# Substitutions in an antibody Fv against a DUF2795 domain-containing protein

Target, a DUF2795 domain-containing protein: MAARPPQNDTSEPDSIEFGIAALADDVDTADIDYPADATEITRALDDVSVPIDAAGNTVAISDALAAAPKDRFDSRRDLLETLHPVFEEFRAKASKSLMGRLRSLVPF

Starting Fv: VH: EVQLVESGGGLVQPGGSLRLSCAASGFTIDDYYMHWVRQAPGKGLEWVAKIYPYSDSTYYADSVKGRFTISADTSKNTAYLQMNSLRAEDTAVYYCSRSLGGSSTSGSAYWGQGTLVTVSS VL: DIQMTQSPSSLSASVGDRVTITCRASQDIDNHLAWYQQKPGKAPKLLIYSTFMDASGVPSRFSGSRSGTDFTLTISSLQPEDFATYYCQQLYSKGPSTFGQGTKVEIK

Predicted structure:
């Protein structure tokens, strides 16, 4: 048996992807007509919740788009590159929340 | 510039009816969730209803279900709250608000000034 | 029907104090929680959305955090303009939304 999943493309891998890696398949399946604005993208993706870390945190695509510096996108690449730092900011803030919780427990 | 302007508040007797309007400018309301939120004098915020005008999806708090109807007229870019069978406990300032993005899970980024509804004999 | 239990109902603090306000959800709501500030006679102002994310123009002293169904708003160094009432709101799924009861913050 190979160390990786079977080459059959009918099975979904069990791996967890985060941020733009997790979003990329949904974006490709949605077949978005570019240029597209944030509302068109949200509707095309059915406002999918994107996993952003291994702790189980997710963010809805509409919330990620609202945090982006622009609301129109010329391509798949433009969309994913624009959203990457948004997902990284969310991940950083979620991680900071965990560190704050751990610090509050320690001084006992 | 995004603006929301509520109107239609006033004094009404118990059992009466009133229709609130929320005129929106600077965006197209069918792209967002539009909410009504009320605040009784000296009390906290109470969510009342929301609509997604693109799909005409509506949701209500249990306290108003069956008595209030939220609607939207996209040609006028205006949301409405039809309030029937009004009770004294419906006395509040009624705010219209718009979601941050096109999601039902977004907080309300934009608010109107509020319109006062008083239900009293 | 999701209940939001907010605490404390009021507090008094000095300028420069760290202030924490907590909301507990009656069930899992993912990260679909917003925090608002309301000053007397004014409409609410969005501070935090998606548990962690700062709304536009919100000072960095405001932050959101989460542990399970417990959500916290922290003001790291209270300022005189932070006298207000604070509310959480759950926006889980497409169903009805609810607010917490509010926390009045008084500056001494």
């Amino acid at each position: 048996m190979a160390a990786r999943p079977p080459q059959n493309d009918t099975s979904e891998p069990d791996s967890i992807e985060f941020g733009i890696a997790a979003l990329a398949d949904d974006v490709d399946t949605a077949d978005i007509d570019y240029p597209a604005d944030a509302t068109e993208i949200t509707r095309a993706l059915d406002d999918v919740s994107v996993p952003i870390d291994a702790a189980g945190n997710t963010v809805a695509i509409s919330d990620a788009l609202a945090a982006a510096p622009k609301d129109r996108f010329d391509s798949r690449r433009d969309l994913l590159e624009t959203l990457h730092p948004v997902f990284e900011e969310f991940r950083a803030k979620a991680s900071k929340s965990l560190m704050g919780r751990l610090r509050s427990l320690v001084p006992f | 510039e995004v603006q929301l302007v509520e109107s239609g508040g006033g004094l009404v007797q118990p059992g009466g009816s009133l229709r609130l309007s929320c005129a929106a400018s600077g965006f197209t309301i069918d792209d967002y969730y539009m909410h009504w939120v009320r605040q009784a004098p000296g009390k906290g915020l109470e969510w009342v209803a929301k609509i997604y005008p693109y799909s005409d999806s509506t949701y209500y708090a249990d306290s108003v279900k069956g008595r209030f109807t939220i609607s939207a007229d996209t040609s006028k870019n205006t949301a409405y709250l039809q309030m029937n069978s009004l009770r004294a406990e419906d006395t509040a300032v009624y705010y219209c608000s718009r979601s941050l993005g096109g999601s039902s899970t977004s907080g309300s980024a934009y608010w109107g000034q509020g319109t006062l509804v008083t239900v009293s004999s | 029907d999701i209940q939001m239990t907010q605490s404390p109902s009021s507090l008094s603090a000095s300028v420069g104090d760290r202030v924490t306000i907590t909301c507990r959800a009656s069930q899992d709501i993912d990260n679909h929680l917003a925090w608002y500030q309301q000053k007397p006679g004014k409409a609410p102002k969005l501070l935090i959305y998606s548990t962690f994310m700062d709304a536009s123009g919100v000072p960095s002293r405001f932050s959101g955090s989460r542990s399970g169904t417990d959500f916290t708003l922290t003001i790291s160094s209270l300022q005189p303009e932070d006298f207000a009432t604070y509310y959480c709101q759950q926006l889980y799924s497409k169903g009805p939304s609810t607010f917490g009861q509010g926390t009045k913050v008084e500056i001494k």

The site spans the target's helical stretches Thr39 to Arg43, Ser62 to Ala67 and Glu89 to Arg101, plus loops and strands between the first two. Binder residues carry H: (heavy chain) or L: (light chain) and are numbered sequentially along each chain; unprefixed residues are the target's. Every structure and change in binding here is computed, not measured. Each candidate is built on the best design so far, the incumbent, and compared with it.

## 1. H:Y54Q/L:D54Y

H:Tyr54 rests against Arg43, and L:Asp54 forms a salt bridge with Lys93. Does H:Y54Q/L:D54Y disrupt association with the target?

Prediction: Yes, severely. The candidate cannot be placed reliably, so its contacts are unknown. Losing both aromatic packing and a charge pair is a plausible cause.

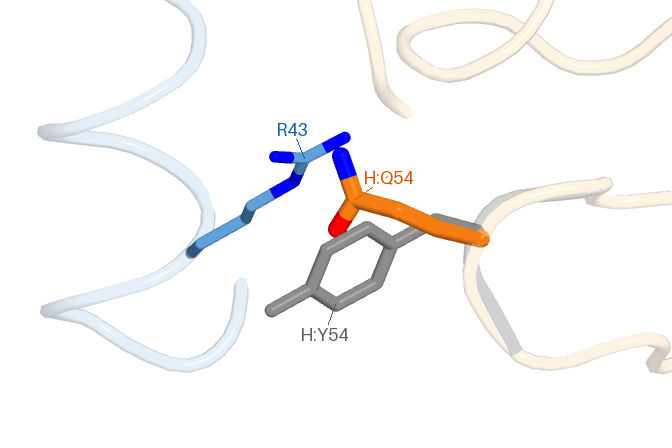
H:Y54Q near Arg43, overlaid on the incumbent's pose, with the old side chain gray, the new orange and the target blue. The close-ups each come from a single predicted structure, whose polar contacts are dashed; only those that persist from model to model count as bonds in the text.

## 2. H:Y52D/H:S103G

H:Tyr52 hydrogen-bonds to Arg43, and H:Ser103 to Asp47 and Ser62. How would H:Y52D/H:S103G change the interaction?

Prediction: It would strengthen it greatly, and both substitutions are kept. H:Gly103 bonds to Ser62 through its backbone, H:Asp52 has no stable contact, and L:Lys94 gains a salt bridge with Asp46. Glycine may let the loop settle, or the acid may complement Arg43 at a distance.

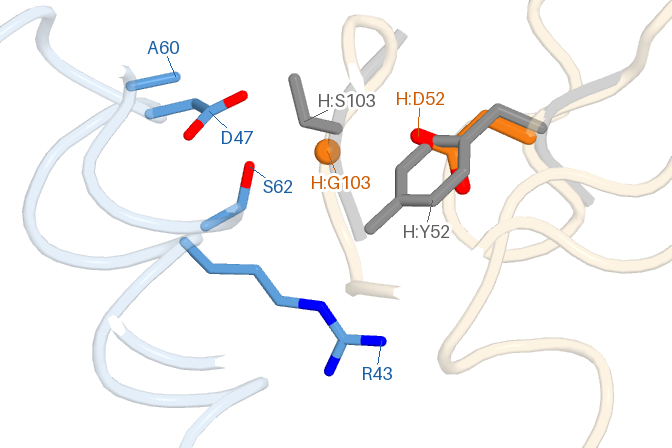
H:Y52D/H:S103G with Arg43, Asp47 and Ser62.

## 3. H:Y54Q/L:M53H

H:Tyr54 lies against Arg43, and L:Met53 against Glu89 and Phe90. Does H:Y54Q/L:M53H give the target a stronger partner than the incumbent?

Prediction: No, a weaker one. H:Gln54 and L:His53 still pack and add hydrogen bonds to Arg43 and Glu89 respectively, but H:Asp31 loses its Arg43 salt bridge. The new bonds may not repay the cost of taking polar groups out of water.

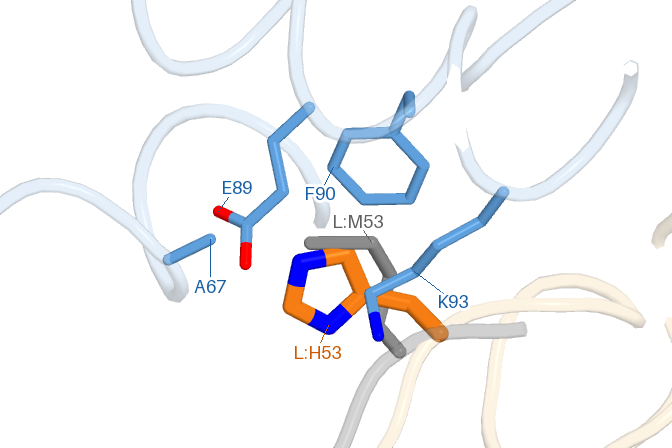
L:M53H with Glu89, Phe90 and Lys93.

## 4. H:G103S/L:N31T

The H:Gly103 backbone bonds to Ser62. L:Asn31 bonds to Asn57 and the Thr58 backbone and touches Phe90. Can you say whether H:G103S/L:N31T raises binding?

Prediction: It doesn't; it lowers it sharply. H:Ser103 regains its original bonds, while L:Thr31 keeps only the Thr58 bond. Threonine may lack the reach, or serine may constrain the loop; new contacts from L:Ser50 and L:Arg66 evidently don't compensate.

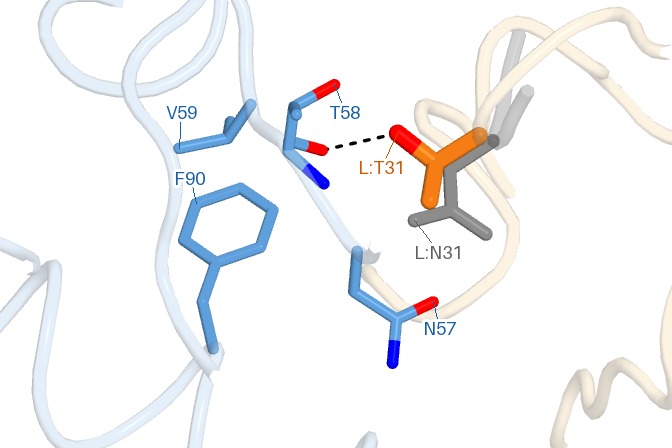
L:N31T with Asn57, Thr58 and Phe90.

## 5. H:D30Y

H:Asp30 hydrogen-bonds to Arg43 through its own backbone. Does H:D30Y disrupt association?

Prediction: No, association is essentially unaffected, and the incumbent stays. Tyrosine keeps that bond and adds packing against Arg43. A backbone contact probably asks little of the side chain.

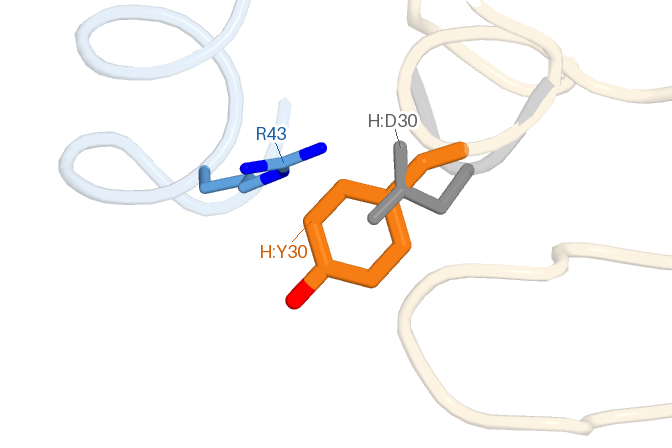
H:D30Y beside Arg43.

## 6. L:F52W/L:K94N

L:Phe52 sits against Phe90, Lys93, Ala94 and Ser97, while L:Lys94 pairs with Asp46. How would L:F52W/L:K94N change the interaction?

Prediction: It would weaken it. L:Trp52 trades Phe90 and Ser97 for Asn57, which loses its bond to L:Asn31. L:Asn94 makes no lasting contact. The larger ring may fit poorly, though the lost charge pair could also matter.

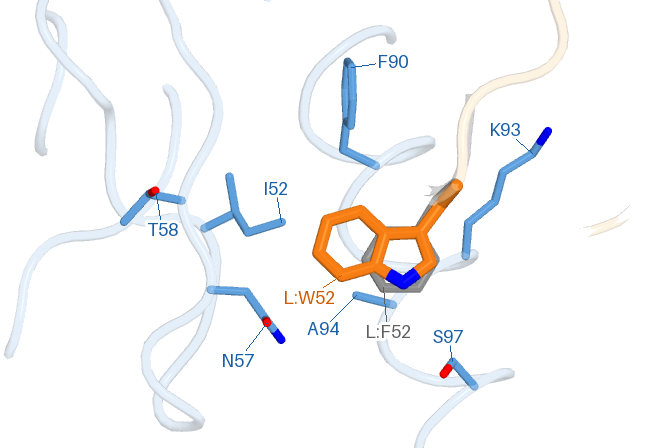
L:F52W with Asn57, Phe90, Lys93, Ala94 and Ser97.

## 7. H:S99A/L:G95L

Neither H:Ser99 nor L:Gly95 touches the target consistently. Does H:S99A/L:G95L make a stronger partner?

Prediction: No, an equivalent one, and it is not kept. Neither new residue engages the target, and the L:Lys94 bridge to Asp46 disappears. That bridge may be worth little, which casts suspicion on the tryptophan in candidate 6.

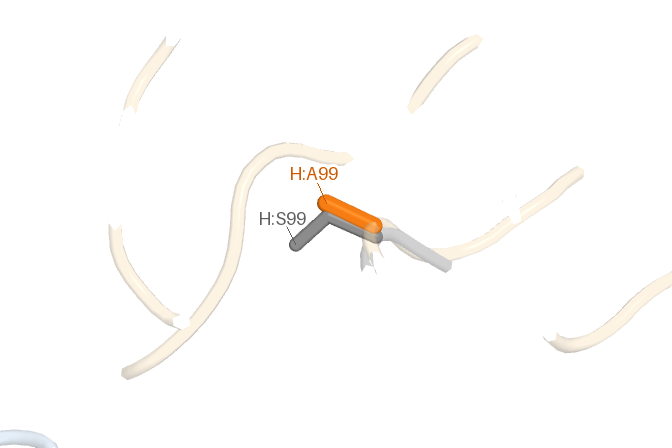
H:S99A, with no target residue near enough to draw.

## 8. H:L100P/H:S106A

H:Leu100 packs against Ala66, and H:Ser106 grazes Asp63. Would you say H:L100P/H:S106A raises binding?

Prediction: It doesn't; binding falls steeply. No dependable pose emerges. Proline may distort CDR-H3 while removing leucine's hydrophobic contact, but its effect cannot be separated from alanine's.

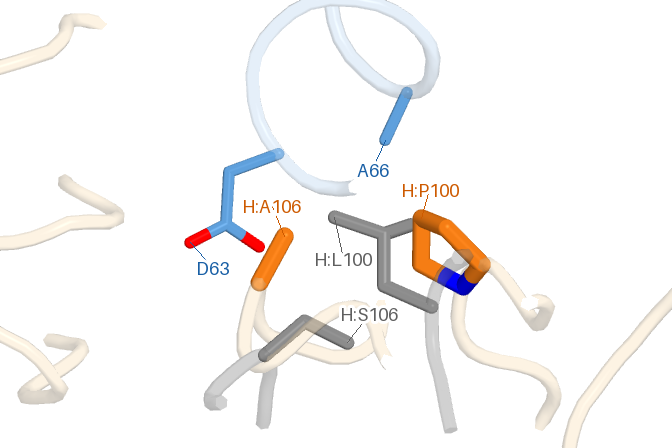
H:L100P/H:S106A with Asp63 and Ala66.

## 9. L:L91Y

L:Leu91, in CDR-L3, has no persistent target contact. Does L:L91Y disrupt association?

Prediction: No, association is promoted, and this becomes the incumbent. L:Tyr91 hydrogen-bonds to Asp63, probably helped by greater reach and a hydroxyl suited to a carboxylate. Elsewhere, H:Asp52 takes over the Arg43 salt bridge from H:Asp31, which now bonds through its backbone, and H:Ser104 bonds to Ser62.

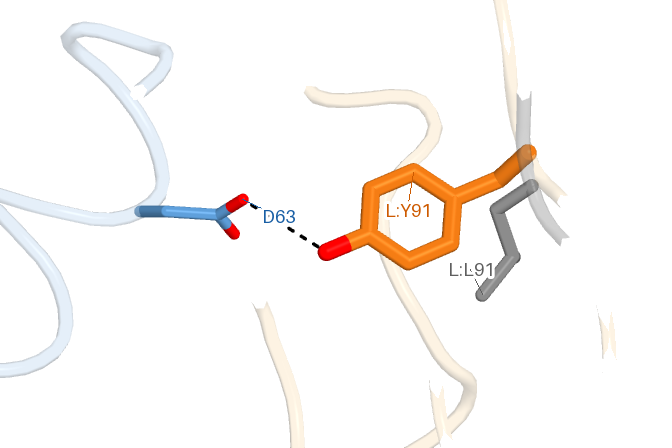
L:L91Y beside Asp63.

## 10. H:S108L/L:H32R

H:Ser108 has no regular contact, and L:His32 only brushes Ser49 and Ala60. How would H:S108L/L:H32R change the interaction?

Prediction: It would strengthen it, and both substitutions carry forward. L:Arg32 forms a salt bridge with Asp47 and hydrogen-bonds to its backbone and to Ser49. H:Ser104 switches from Ser62 to Asp47. Since H:Leu108 remains unengaged, the long, positive arginine is the likelier contributor.

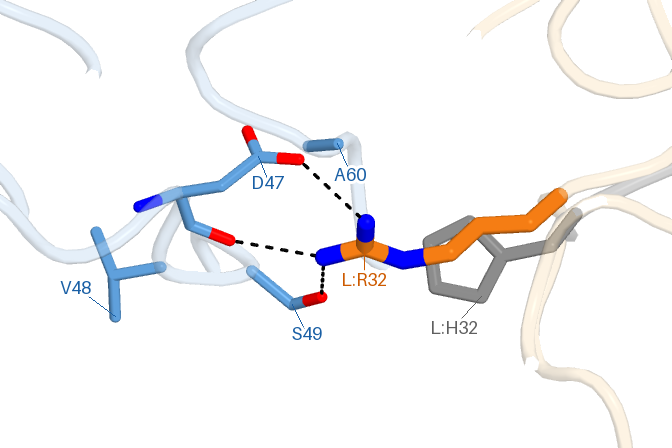
L:H32R with Asp47, Ser49 and Ala60.

## 11. L:R32E/L:S50D

L:Arg32 holds Asp47 and Ser49, and L:Ser50 lies against Asp63. Does L:R32E/L:S50D give the target a stronger partner?

Prediction: No, a far weaker one. Its position on the target is uncertain, but in the incumbent's pose each new acid would face an aspartate, suggesting repulsion.

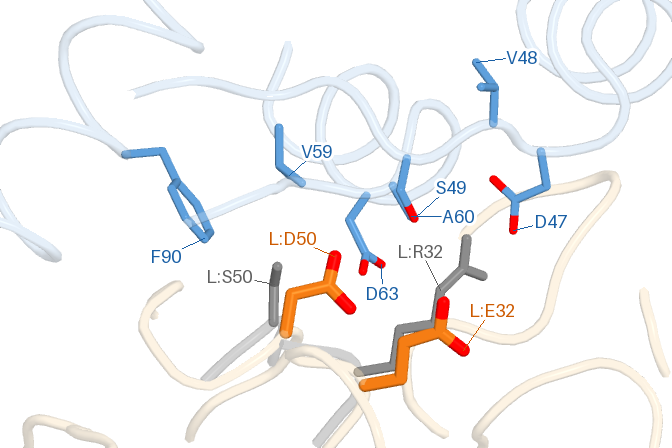
L:R32E/L:S50D overlaid on the incumbent's pose, with Asp47, Ser49 and Asp63.

## 12. L:R32H/L:P96S

L:Arg32 bonds to Asp47 and Ser49, whereas L:Pro96 has no stable contact. Can you say whether L:R32H/L:P96S raises binding?

Prediction: It doesn't; it lowers it. Histidine again only skims Ser49 and Ala60, and L:Ser96 finds no partner. H:Ser104 and L:Tyr91 also lose packing. This supports a role for arginine, although replacing proline may loosen CDR-L3 too.

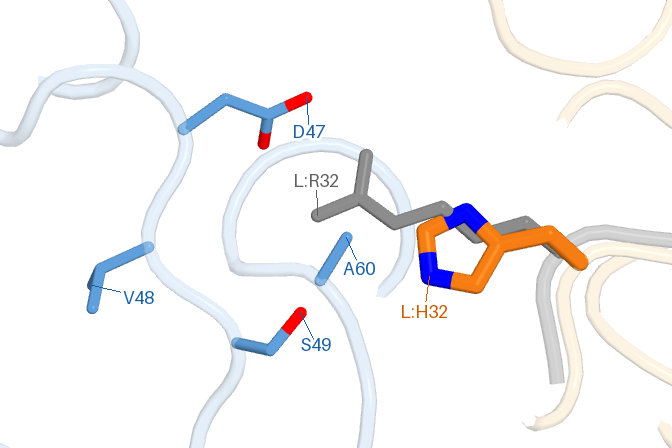
L:R32H with Asp47, Ser49 and Ala60.

## 13. H:G102Y/L:D54F

H:Gly102 lightly touches Thr39 and Thr42, and L:Asp54 pairs with Lys93. Does H:G102Y/L:D54F disrupt association?

Prediction: Yes, association is disrupted. H:Tyr102 packs against Thr39, Thr42 and Arg43, but H:Asp52 loses its salt bridge and H:Ser104 releases Asp47. L:Phe54 scarcely meets Lys93. The added packing seems not to cover these polar losses.

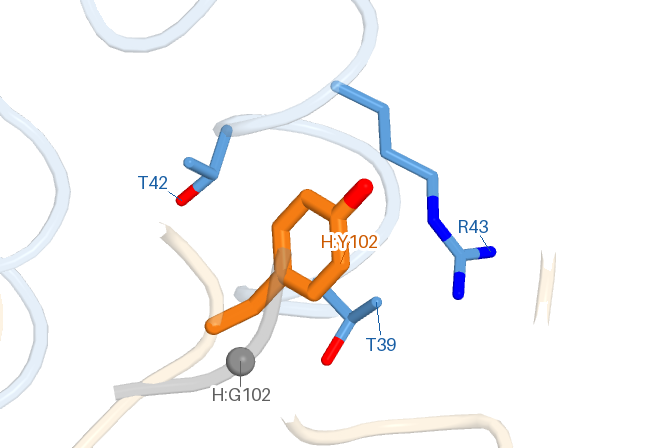
H:G102Y with Thr39, Thr42 and Arg43.

## 14. L:S50T/L:D54S

In CDR-L2, L:Ser50 touches Asp63 and L:Asp54 bridges to Lys93. How would L:S50T/L:D54S change the interaction?

Prediction: It would weaken it greatly. L:Thr50 bonds to Asp63 and also reaches Val59 and Phe90, yet L:Tyr91 loses its Asp63 packing and L:Ser54 hardly reaches Lys93. The missing salt bridge is a likely cause, perhaps compounded by crowding from threonine's methyl group.

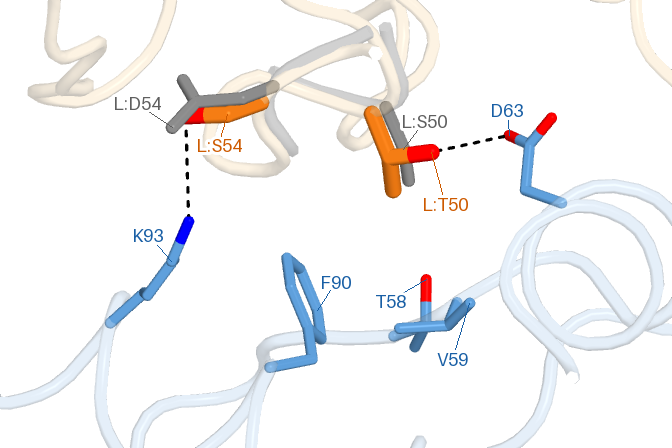
L:S50T/L:D54S with Val59, Asp63, Phe90 and Lys93.

## 15. L:Y49H

The framework residue L:Tyr49 leans on Asp63. Does L:Y49H make a stronger partner than the incumbent?

Prediction: No, a weaker one. Histidine only grazes Asp63. L:Ser50 gains a bond there, but L:Arg32 loses its hydrogen bonds to Ser49 and the Asp47 backbone. Tyrosine's larger ring may help position the light chain.

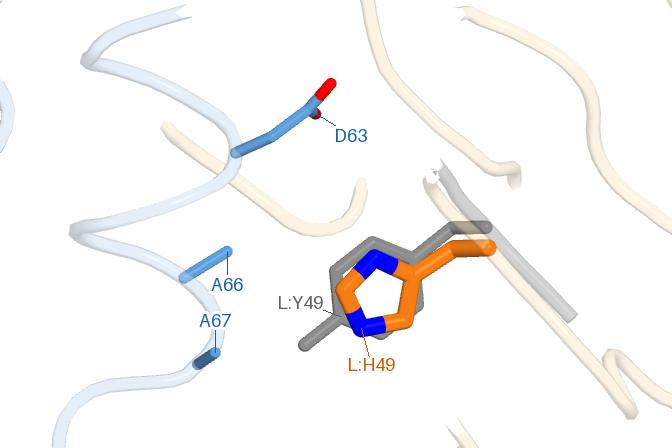
L:Y49H with Asp63, Ala66 and Ala67.

## 16. H:D56G

H:Asp56, in CDR-H2, makes no sustained target contact. Would you say H:D56G raises binding?

Prediction: It doesn't; binding is about flat, and the incumbent stays. Glycine is equally unengaged, so this side chain probably contributes little.

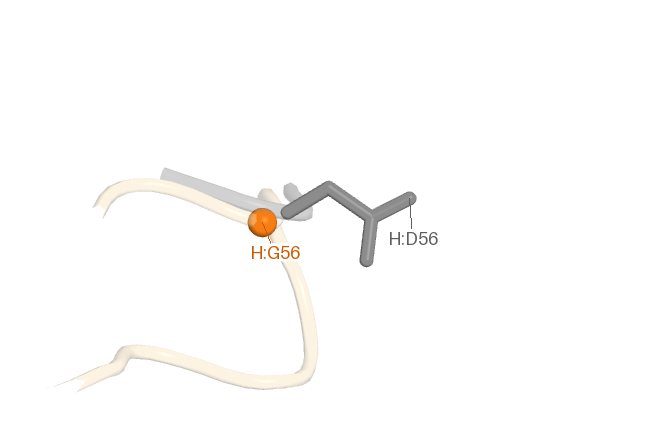
H:D56G, with no target residue close enough to show.

## 17. L:S97T

L:Ser97, in CDR-L3, has no consistent partner on the target. Does L:S97T disrupt association?

Prediction: No, association is about the same, and the incumbent stands. Threonine finds no partner either, and this conservative substitution probably leaves the interface undisturbed.

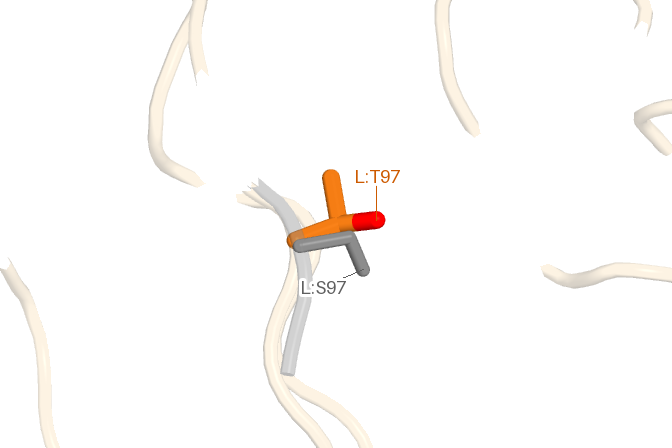
L:S97T, with no target residue in drawing range.

## What does this target want from a binder?

The best design is candidate 10, carrying H:Y52D/H:S103G/H:S108L/L:H32R/L:L91Y. It is predicted to bind far better than the start, with a confidently modelled interface.

Final Fv: VH: EVQLVESGGGLVQPGGSLRLSCAASGFTIDDYYMHWVRQAPGKGLEWVAKIDPYSDSTYYADSVKGRFTISADTSKNTAYLQMNSLRAEDTAVYYCSRSLGGGSTSGLAYWGQGTLVTVSS VL: DIQMTQSPSSLSASVGDRVTITCRASQDIDNRLAWYQQKPGKAPKLLIYSTFMDASGVPSRFSGSRSGTDFTLTISSLQPEDFATYYCQQYYSKGPSTFGQGTKVEIK

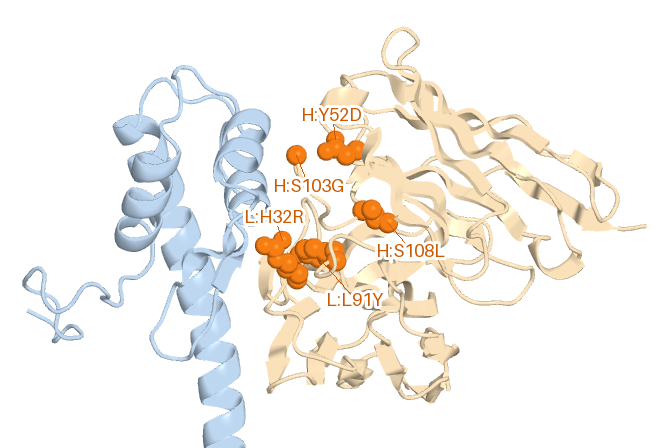
The final complex, target pale blue and binder pale orange, with side chains that differ from the start as orange spheres.

The predictions favor matched charges: arginine at L:32 for Asp47, and aspartates at L:54 for Lys93 and H:52 for Arg43. The L:Lys94 bridge to Asp46 looks more dispensable. Around Asp63 they favor neutral, hydroxyl-bearing residues: L:Tyr91, L:Tyr49 and the small L:Ser50. Single substitutions support those two tyrosines; the other preferences are inferred from pairs.

The favored packing puts L:Phe52 and L:Met53 on the Phe90 helix, H:Tyr54 on Arg43 and H:Leu100 on Ala66. L:Asn31 supplies hydrogen bonds to Asn57 and Thr58, and glycine appears to suit H:103.

The predictions argue against acids facing Asp47 and Asp63, removing the charge at L:54, a bulkier ring at L:52 and proline at H:100. They also discourage gaining contacts at the expense of existing salt bridges to Arg43 or Lys93.